# Mutations in a minibinder against a Parageobacillus DUF3967 protein

The target is a DUF3967 domain-containing protein from Parageobacillus.

Target sequence: MALESVANEVVNRVKETEEIAQGLDVPSNMTRYDDKLDQLIERIERLEMVNRQLIEKLNEQQRYINQRLEERDRKLMESIRAIQEQKQAALETAATTEDKGTKKRGWLSRIFGK

Starting binder: MKLSKEERRKKDIEYYENEIKILKKQLRKAGKNPASAKIIITKIILLNLKIIATVKLNFLELQPQ

Predicted complex (target, then binder):
């Protein structure tokens, strides 16, 4: 959201700079040409500063998104581990009659893929 | 796989920034020639627009939807 606001500001500054540059080709006075050129150089430098802010904000959002994905992955792995521990405990409680059956491609075979 | 489009766009931004540096050096040499200065300034403006467009594309593709 802040990124789009900064990008819109840069677009507006570009439009203003283009309007000034279109006036460069009317130099009946070299002093006024030098003033317009200095103004355009200054606006270009400001435009570059805002572009650097835009790039930095993109980098910050990328880091934030990566951190949130890593947190989600870690929480998911914790939940899977807890479920596996509950299943293992249940299997140990009921482990008196389990045949060594391989019928119907047990769910373990599907999970390990081989 | 990491998205190579994002990495390519970051390389494009670096390329555009380097082009701007070259053009700013040329502008210092040509600053008293109005026709040359206008062309160089126009190229710098267009390169800044390309950077903005590239950054917006990277941002849009970071949103899951």
């Amino acid at each position: 959201m802040a990124l789009e606001s900064v990008a819109n500001e840069v677009v507006n500054r570009v439009k203003e700079t283009e309007e000034i540059a279109q006036g460069l080709d009317v130099p009946s006075n070299m002093t006024r040409y030098d003033d317009k050129l200095d103004q355009l150089i200054e606006r270009i430098e400001r435009l570059e500063m805002v572009n650097r802010q835009l790039i930095e904000k993109l980098n910050e959002q990328q880091r934030y998104i990566n951190q949130r994905l890593e947190e989600r992955d870690r929480k998911l792995m914790e939940s899977i581990r807890a479920i596996q521990e509950q299943k293992q405990a249940a299997l140990e409680t009921a482990a008196t009659t389990e045949d060594k059956g391989t019928k119907k491609r047990g769910w373990l075979s599907r999970i390990f893929g081989k | 796989m990491k998205l190579s489009k994002e990495e390519r766009r970051k390389k494009d931004i670096e390329y555009y920034e380097n082009e701007i540096k070259i053009l700013k050096k040329q502008l210092r040499k040509a600053g008293k020639n109005p026709a040359s200065a206008k062309i160089i300034i126009t190229k710098i403006i267009l390169l800044n627009l390309k950077i903005i467009a590239t950054v917006k594309l990277n941002f849009l593709e970071l949103q899951p939807q």

All structures here are computed, so every effect on binding is a prediction rather than a measurement.

## Trial 1: L62Q

L62Q puts a polar amide in place of Leu62, near the end of the binder's second helix. The starting design has no reliable pose, so the leucine's partners are unknown. The variant comes out about level in the prediction and is not kept. It also lacks a dependable placement on the target.

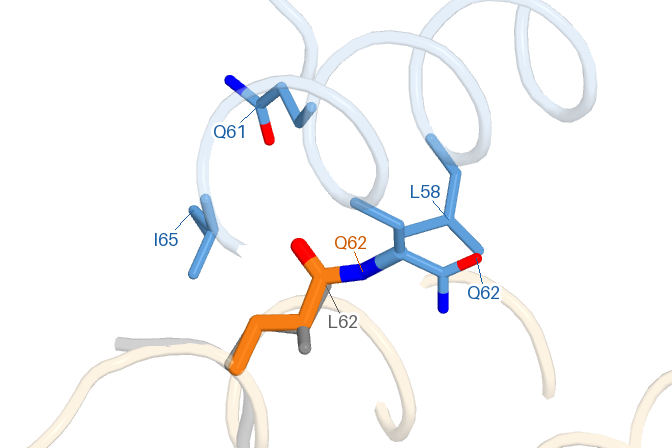
L62Q near target Leu58, Gln61, Gln62 and Ile65, with the old side chain in gray, the new one in orange and target residues in blue. These views use one predicted model apiece and draw its polar contacts as dashes; some don't hold up in repeat predictions, and the text doesn't count them.

## Trial 2: L62M

L62M gives the same position a flexible, nonpolar methionine. In silico, it performs much like the starting design, which stays in place. The pose remains uncertain, so neither substitution reveals what this position needs.

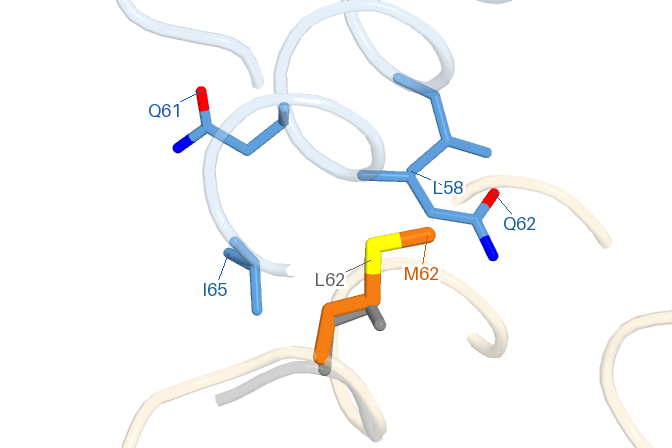
L62M near target Leu58, Gln61, Gln62 and Ile65.

## Trial 3: I45L

I45L replaces Ile45, midway along the second helix and likewise without assignable contacts, with its isomer leucine. The variant comes out far ahead in the prediction and becomes the best design so far. The binder now has a defined pose, with Leu45 resting against target Val14, Thr17 and Glu18. Leucine branches farther from the backbone than isoleucine and suits helices better, which may let it seat against this patch.

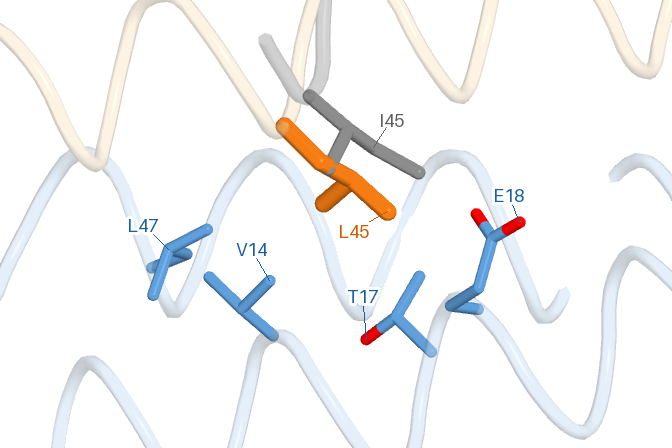
I45L with target Val14, Thr17, Glu18 and Leu47.

## Trial 4: E6Q and L45A

E6Q neutralizes first-helix Glu6, which grazes target Gln62, while L45A trims the leucine lying on target Val14, Thr17 and Glu18. The pair underperforms in silico and is dropped.

Gln6 still grazes Gln62, but Ala45 only brushes Val14 and Glu18. Binder Lys10, Leu27 and Pro34 lose contacts with target Gln62, Leu37 and Leu24, respectively, although binder Ile51 gains target Ile55. Lost packing at position 45 is a plausible cause, but the mutations are not tested separately.

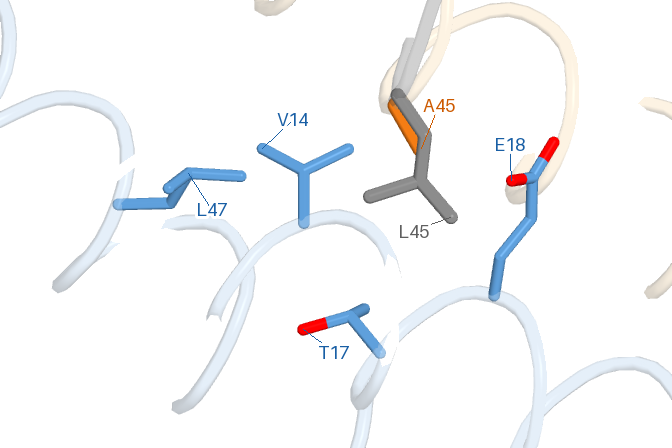
L45A with target Val14, Thr17, Glu18 and Leu47.

## Trial 5: I41R

I41R introduces arginine in the second helix, where Ile41 nestles against target Ala21, Leu40 and Ile44. The prediction puts this variant far behind the best design so far, and it is discarded. It no longer has a reliable pose. A long, charged side chain probably cannot fit among these nonpolar residues, which offer nothing to compensate for burying its charge.

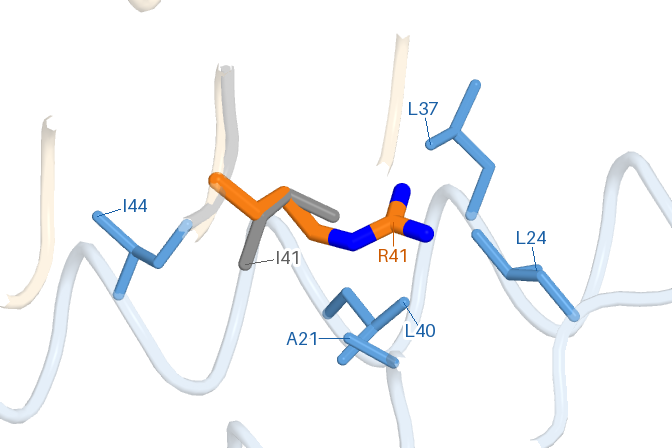
I41R, overlaid on the earlier design's pose, with target Ala21, Leu24, Leu37, Leu40 and Ile44.

## Trial 6: I52A

I52A shrinks Ile52, a second-helix residue touching target Ala7 and Val10. The variant outperforms the best design so far in silico and takes its place.

Ala52 touches only Val10. Binder Val55 and Leu62 gain contacts with target Ile55 and Gln61, respectively, while binder Ile13 leaves Ile55 and binder Arg28 loses its salt bridge to target Glu45. Removing bulk may let the helix settle differently, though the contacts alone do not explain the gain.

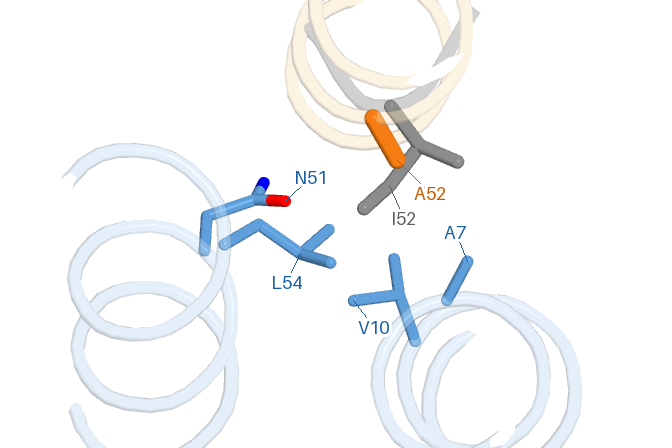
I52A with target Ala7, Val10, Asn51 and Leu54.

## Trial 7: P34M and L45M

P34M replaces Pro34, which sits at the start of the second helix against target Leu24, Asp25, Val26 and Tyr33. L45M changes the leucine on target Val14, Thr17 and Glu18. Together they come out behind in the prediction, and neither is retained.

Met34 keeps only Tyr33, whereas Met45 holds the leucine's partners and adds target Ile44 and Leu47. Losing proline's compact, rigid fit may be the cost, or methionine may be too flexible at position 45; this trial cannot distinguish them.

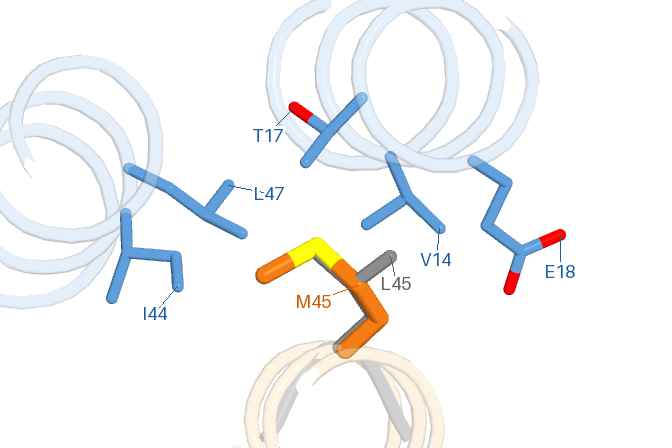
L45M with target Val14, Thr17, Glu18, Ile44 and Leu47.

## Trial 8: T42H and N48F

Both mutations lie in the second helix. T42H removes a threonine hydrogen-bonded to target Glu18, and N48F removes an asparagine that touches target Leu47 and hydrogen-bonds with target Asn51. The combination comes out ahead in the prediction, and both are carried forward.

His42 only skims Glu18 and Gln22, while Phe48 lies against Leu47, Glu48 and Asn51. In the first helix, binder Glu17 now hydrogen-bonds to Asn51 and joins binder Ile13 on target Ile55. Binder Lys38 and Ile41 lose target Leu24 and Ala21, respectively. The ring's broad packing may outweigh the lost hydrogen bonds, with Glu17 supplying Asn51 a new partner, but neither mutation is tested alone.

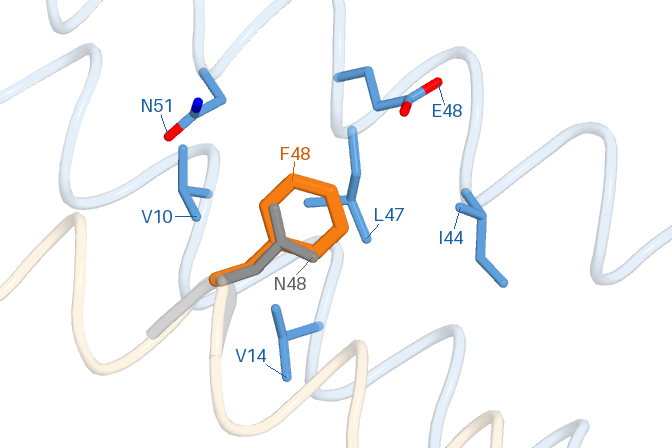
N48F with target Val10, Val14, Ile44, Leu47, Glu48 and Asn51.

## Trial 9: N58L

N58L makes binder Asn58, which meets target Leu58 late in the second helix, hydrophobic. The prediction shows little difference, so asparagine stays. The new leucine touches the same partner, while binder Glu17 and Leu62 lose target Ile55 and Gln61, respectively. Those losses may offset any benefit from pairing leucines.

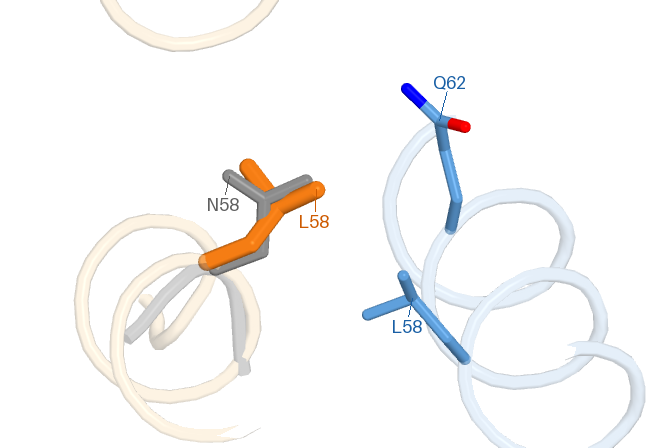
N58L with target Leu58 and Gln62.

## Trial 10: E17Q and F59Y

E17Q neutralizes the glutamate that contacts target Asn51 and Ile55. F59Y adds a hydroxyl to second-helix Phe59, which rests on target Leu3 and Gln61. The pair roughly ties with the best design so far in silico and is not adopted.

Gln17 keeps Ile55 but loses the Asn51 hydrogen bond, suggesting that this bond is dispensable. Tyr59 retains the phenylalanine's partners, and binder Pro34 picks up target Met30.

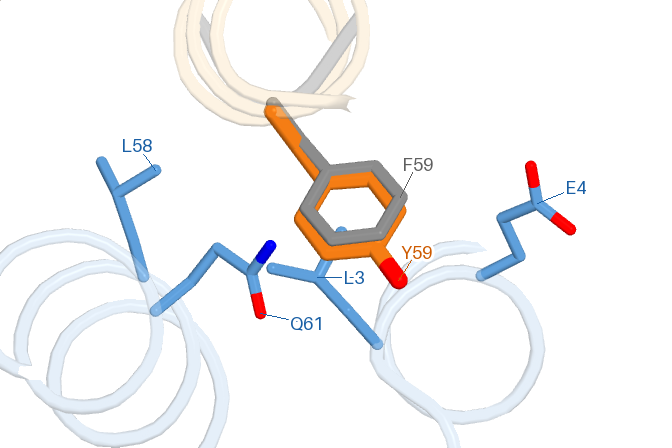
F59Y with target Leu3, Glu4, Leu58 and Gln61.

## Trial 11: F59Y

F59Y now stands alone, altering only the ring on target Leu3 and Gln61. Its predicted performance is essentially unchanged, and Phe59 remains. Tyrosine makes the same contacts, so the shared ring probably does the packing.

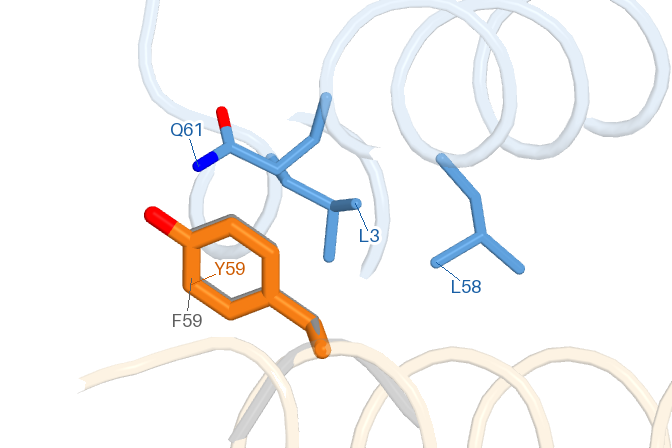
F59Y with target Leu3, Leu58 and Gln61.

## Trial 12: H42M

H42M substitutes methionine for the histidine that skims target Glu18 and Gln22. The variant comes out about even in the prediction and is set aside. Met42 makes fuller contact with Glu18, Ala21 and Gln22, and binder Ile41 gains target Ile44. Extra packing on this largely polar patch seems to be worth little.

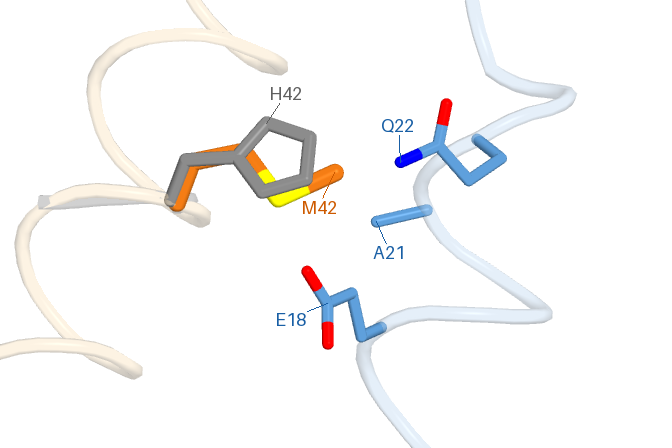
H42M with target Glu18, Ala21 and Gln22.

## Trial 13: H42N

H42N exchanges that lightly engaged histidine for a smaller asparagine. In silico, the designs are nearly indistinguishable, and His42 stays. Asn42 has no lasting contact with the target. This tolerance suggests that position 42 contributes little, and that N48F likely drives the gain in trial 8.

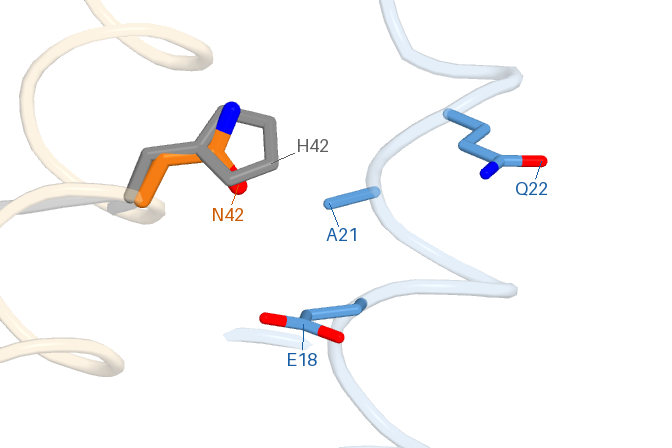
H42N with target Glu18, Ala21 and Gln22.

## Trial 14: N58L and F59Y

N58L and F59Y are combined, changing the neighbors that touch target Leu58 and target Leu3 and Gln61, respectively. The variant lands neither ahead nor behind in the prediction and is not kept. Both positions retain their partners, but binder Ile13 and Glu17 leave target Ile55, and binder Leu62 leaves Gln61. These mutations appear as neutral together as apart.

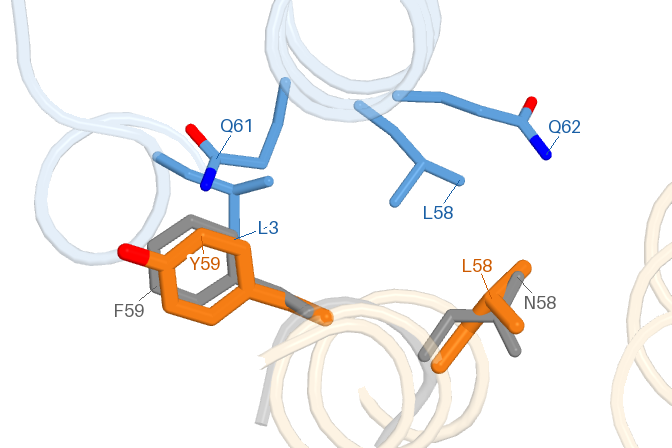
N58L and F59Y with target Leu3, Leu58, Gln61 and Gln62.

## Trial 15: I20L

I20L reshapes first-helix Ile20, which just reaches target Glu48. The predicted result hardly moves, so isoleucine is retained. Leu20 makes no persistent target contact, binder Lys24 loses target Ile44, and binder Ala52 regains a seemingly marginal contact with target Val10. Position 20 is probably too peripheral for branching to matter.

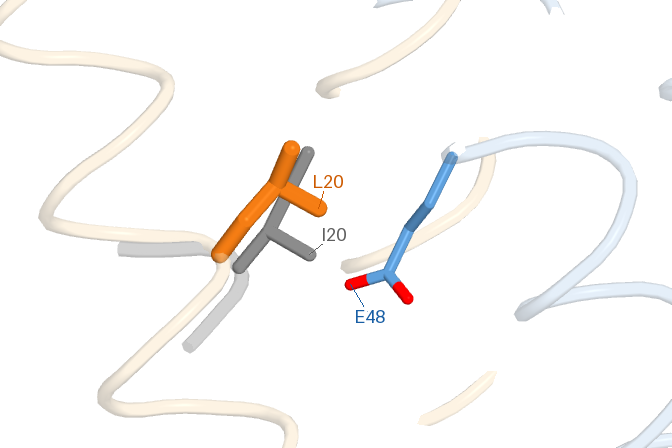
I20L with target Glu48.

## Trial 16: I44V

I44V shortens binder Ile44, which faces the target's own Ile44 from the second helix. The variant keeps pace in silico without displacing the best design so far. Valine reaches the same partner, so the extra carbon appears unnecessary.

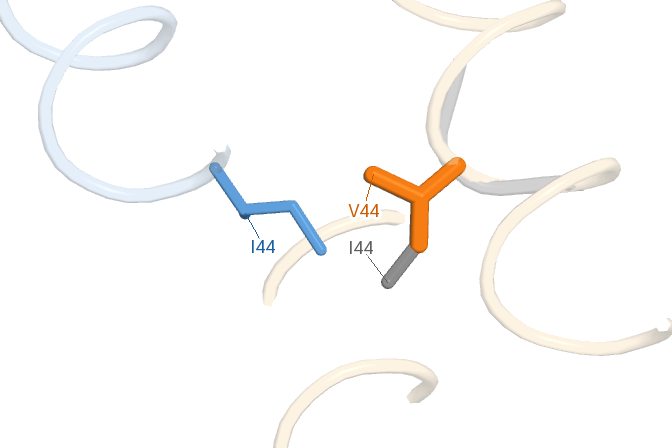
Binder I44V with target Ile44.

## Trial 17: E6S and L46N

E6S shortens Glu6, now hydrogen-bonded to target Gln62, and L46N replaces a second-helix leucine with no regular target partner. The prediction is about the same, and neither mutation is carried forward. Ser6 preserves the hydrogen bond, and Asn46 brushes target Glu18. A neutral polar group seems sufficient at position 6.

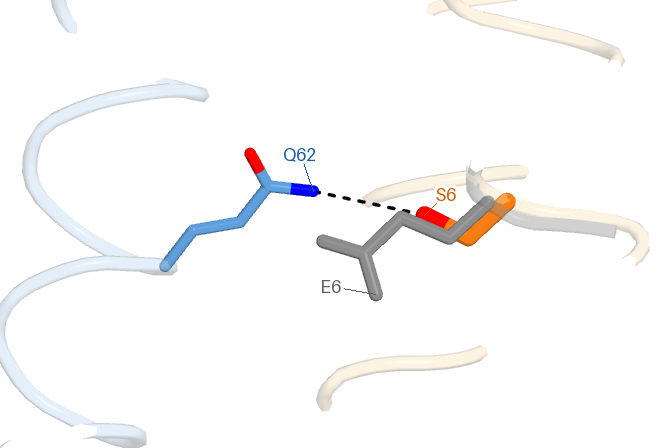
E6S with target Gln62.

## Trial 18: K38N

K38N replaces second-helix Lys38, which lies along target Gln22 and Asp25, hydrogen-bonding to the former's backbone and forming a salt bridge with the latter. The variant comes out roughly level in the prediction, and lysine stays.

Asn38 touches target Leu24 and Asp25 without either bond. Binder Pro34 gains target Pro27, while binder Leu62 loses target Gln61. The lysine's bonds may count for little because water competes for them.

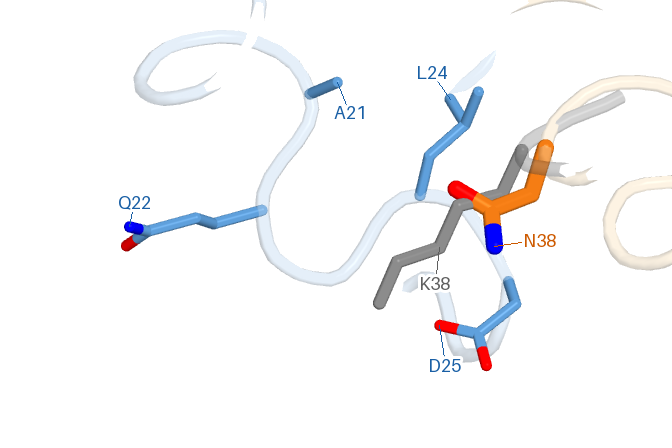
K38N with target Ala21, Gln22, Leu24 and Asp25.

## The final design

The best design overall comes from trial 8 and carries T42H, I45L, N48F and I52A. It far outperforms the starting design in silico and has a confidently predicted interface.

Final binder: MKLSKEERRKKDIEYYENEIKILKKQLRKAGKNPASAKIIIHKILLLFLKIAATVKLNFLELQPQ

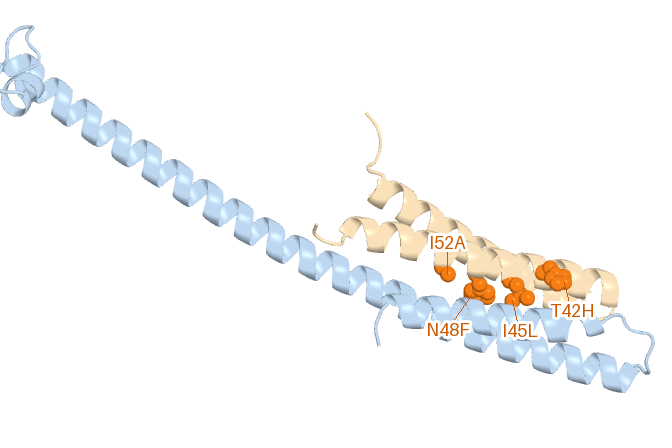
The final complex, with the target in pale blue, the binder in pale orange and side chains that differ from the start as orange spheres.

## What the target wants from a binder

The predictions favor a nonpolar face along the binder's second helix. Its clearest requirement is leucine at position 45, against target Val14, Thr17 and Glu18. They also favor isoleucine at 41 near target Leu40, a small alanine at 52 and, probably, phenylalanine at 48 against target Leu47, Glu48 and Asn51. Binder Pro34, Ile44, Leu49, Val55, Phe59 and Leu62 extend this face, with valine tolerated at 44 and tyrosine at 59.

The first helix adds polar contacts, including unvaried salt bridges from binder Lys24 and Arg28 to target Glu48 and Glu45. The hydrogen bonds of binder Glu17 and Lys38 appear expendable, and added hydrophobicity at 42 or 58 brings no predicted gain.

Above all, the predictions argue against arginine at 41 and isoleucine at 45. Alanine or methionine at 45 and methionine at 34 also merit caution, although each comes out behind only in combination with another mutation.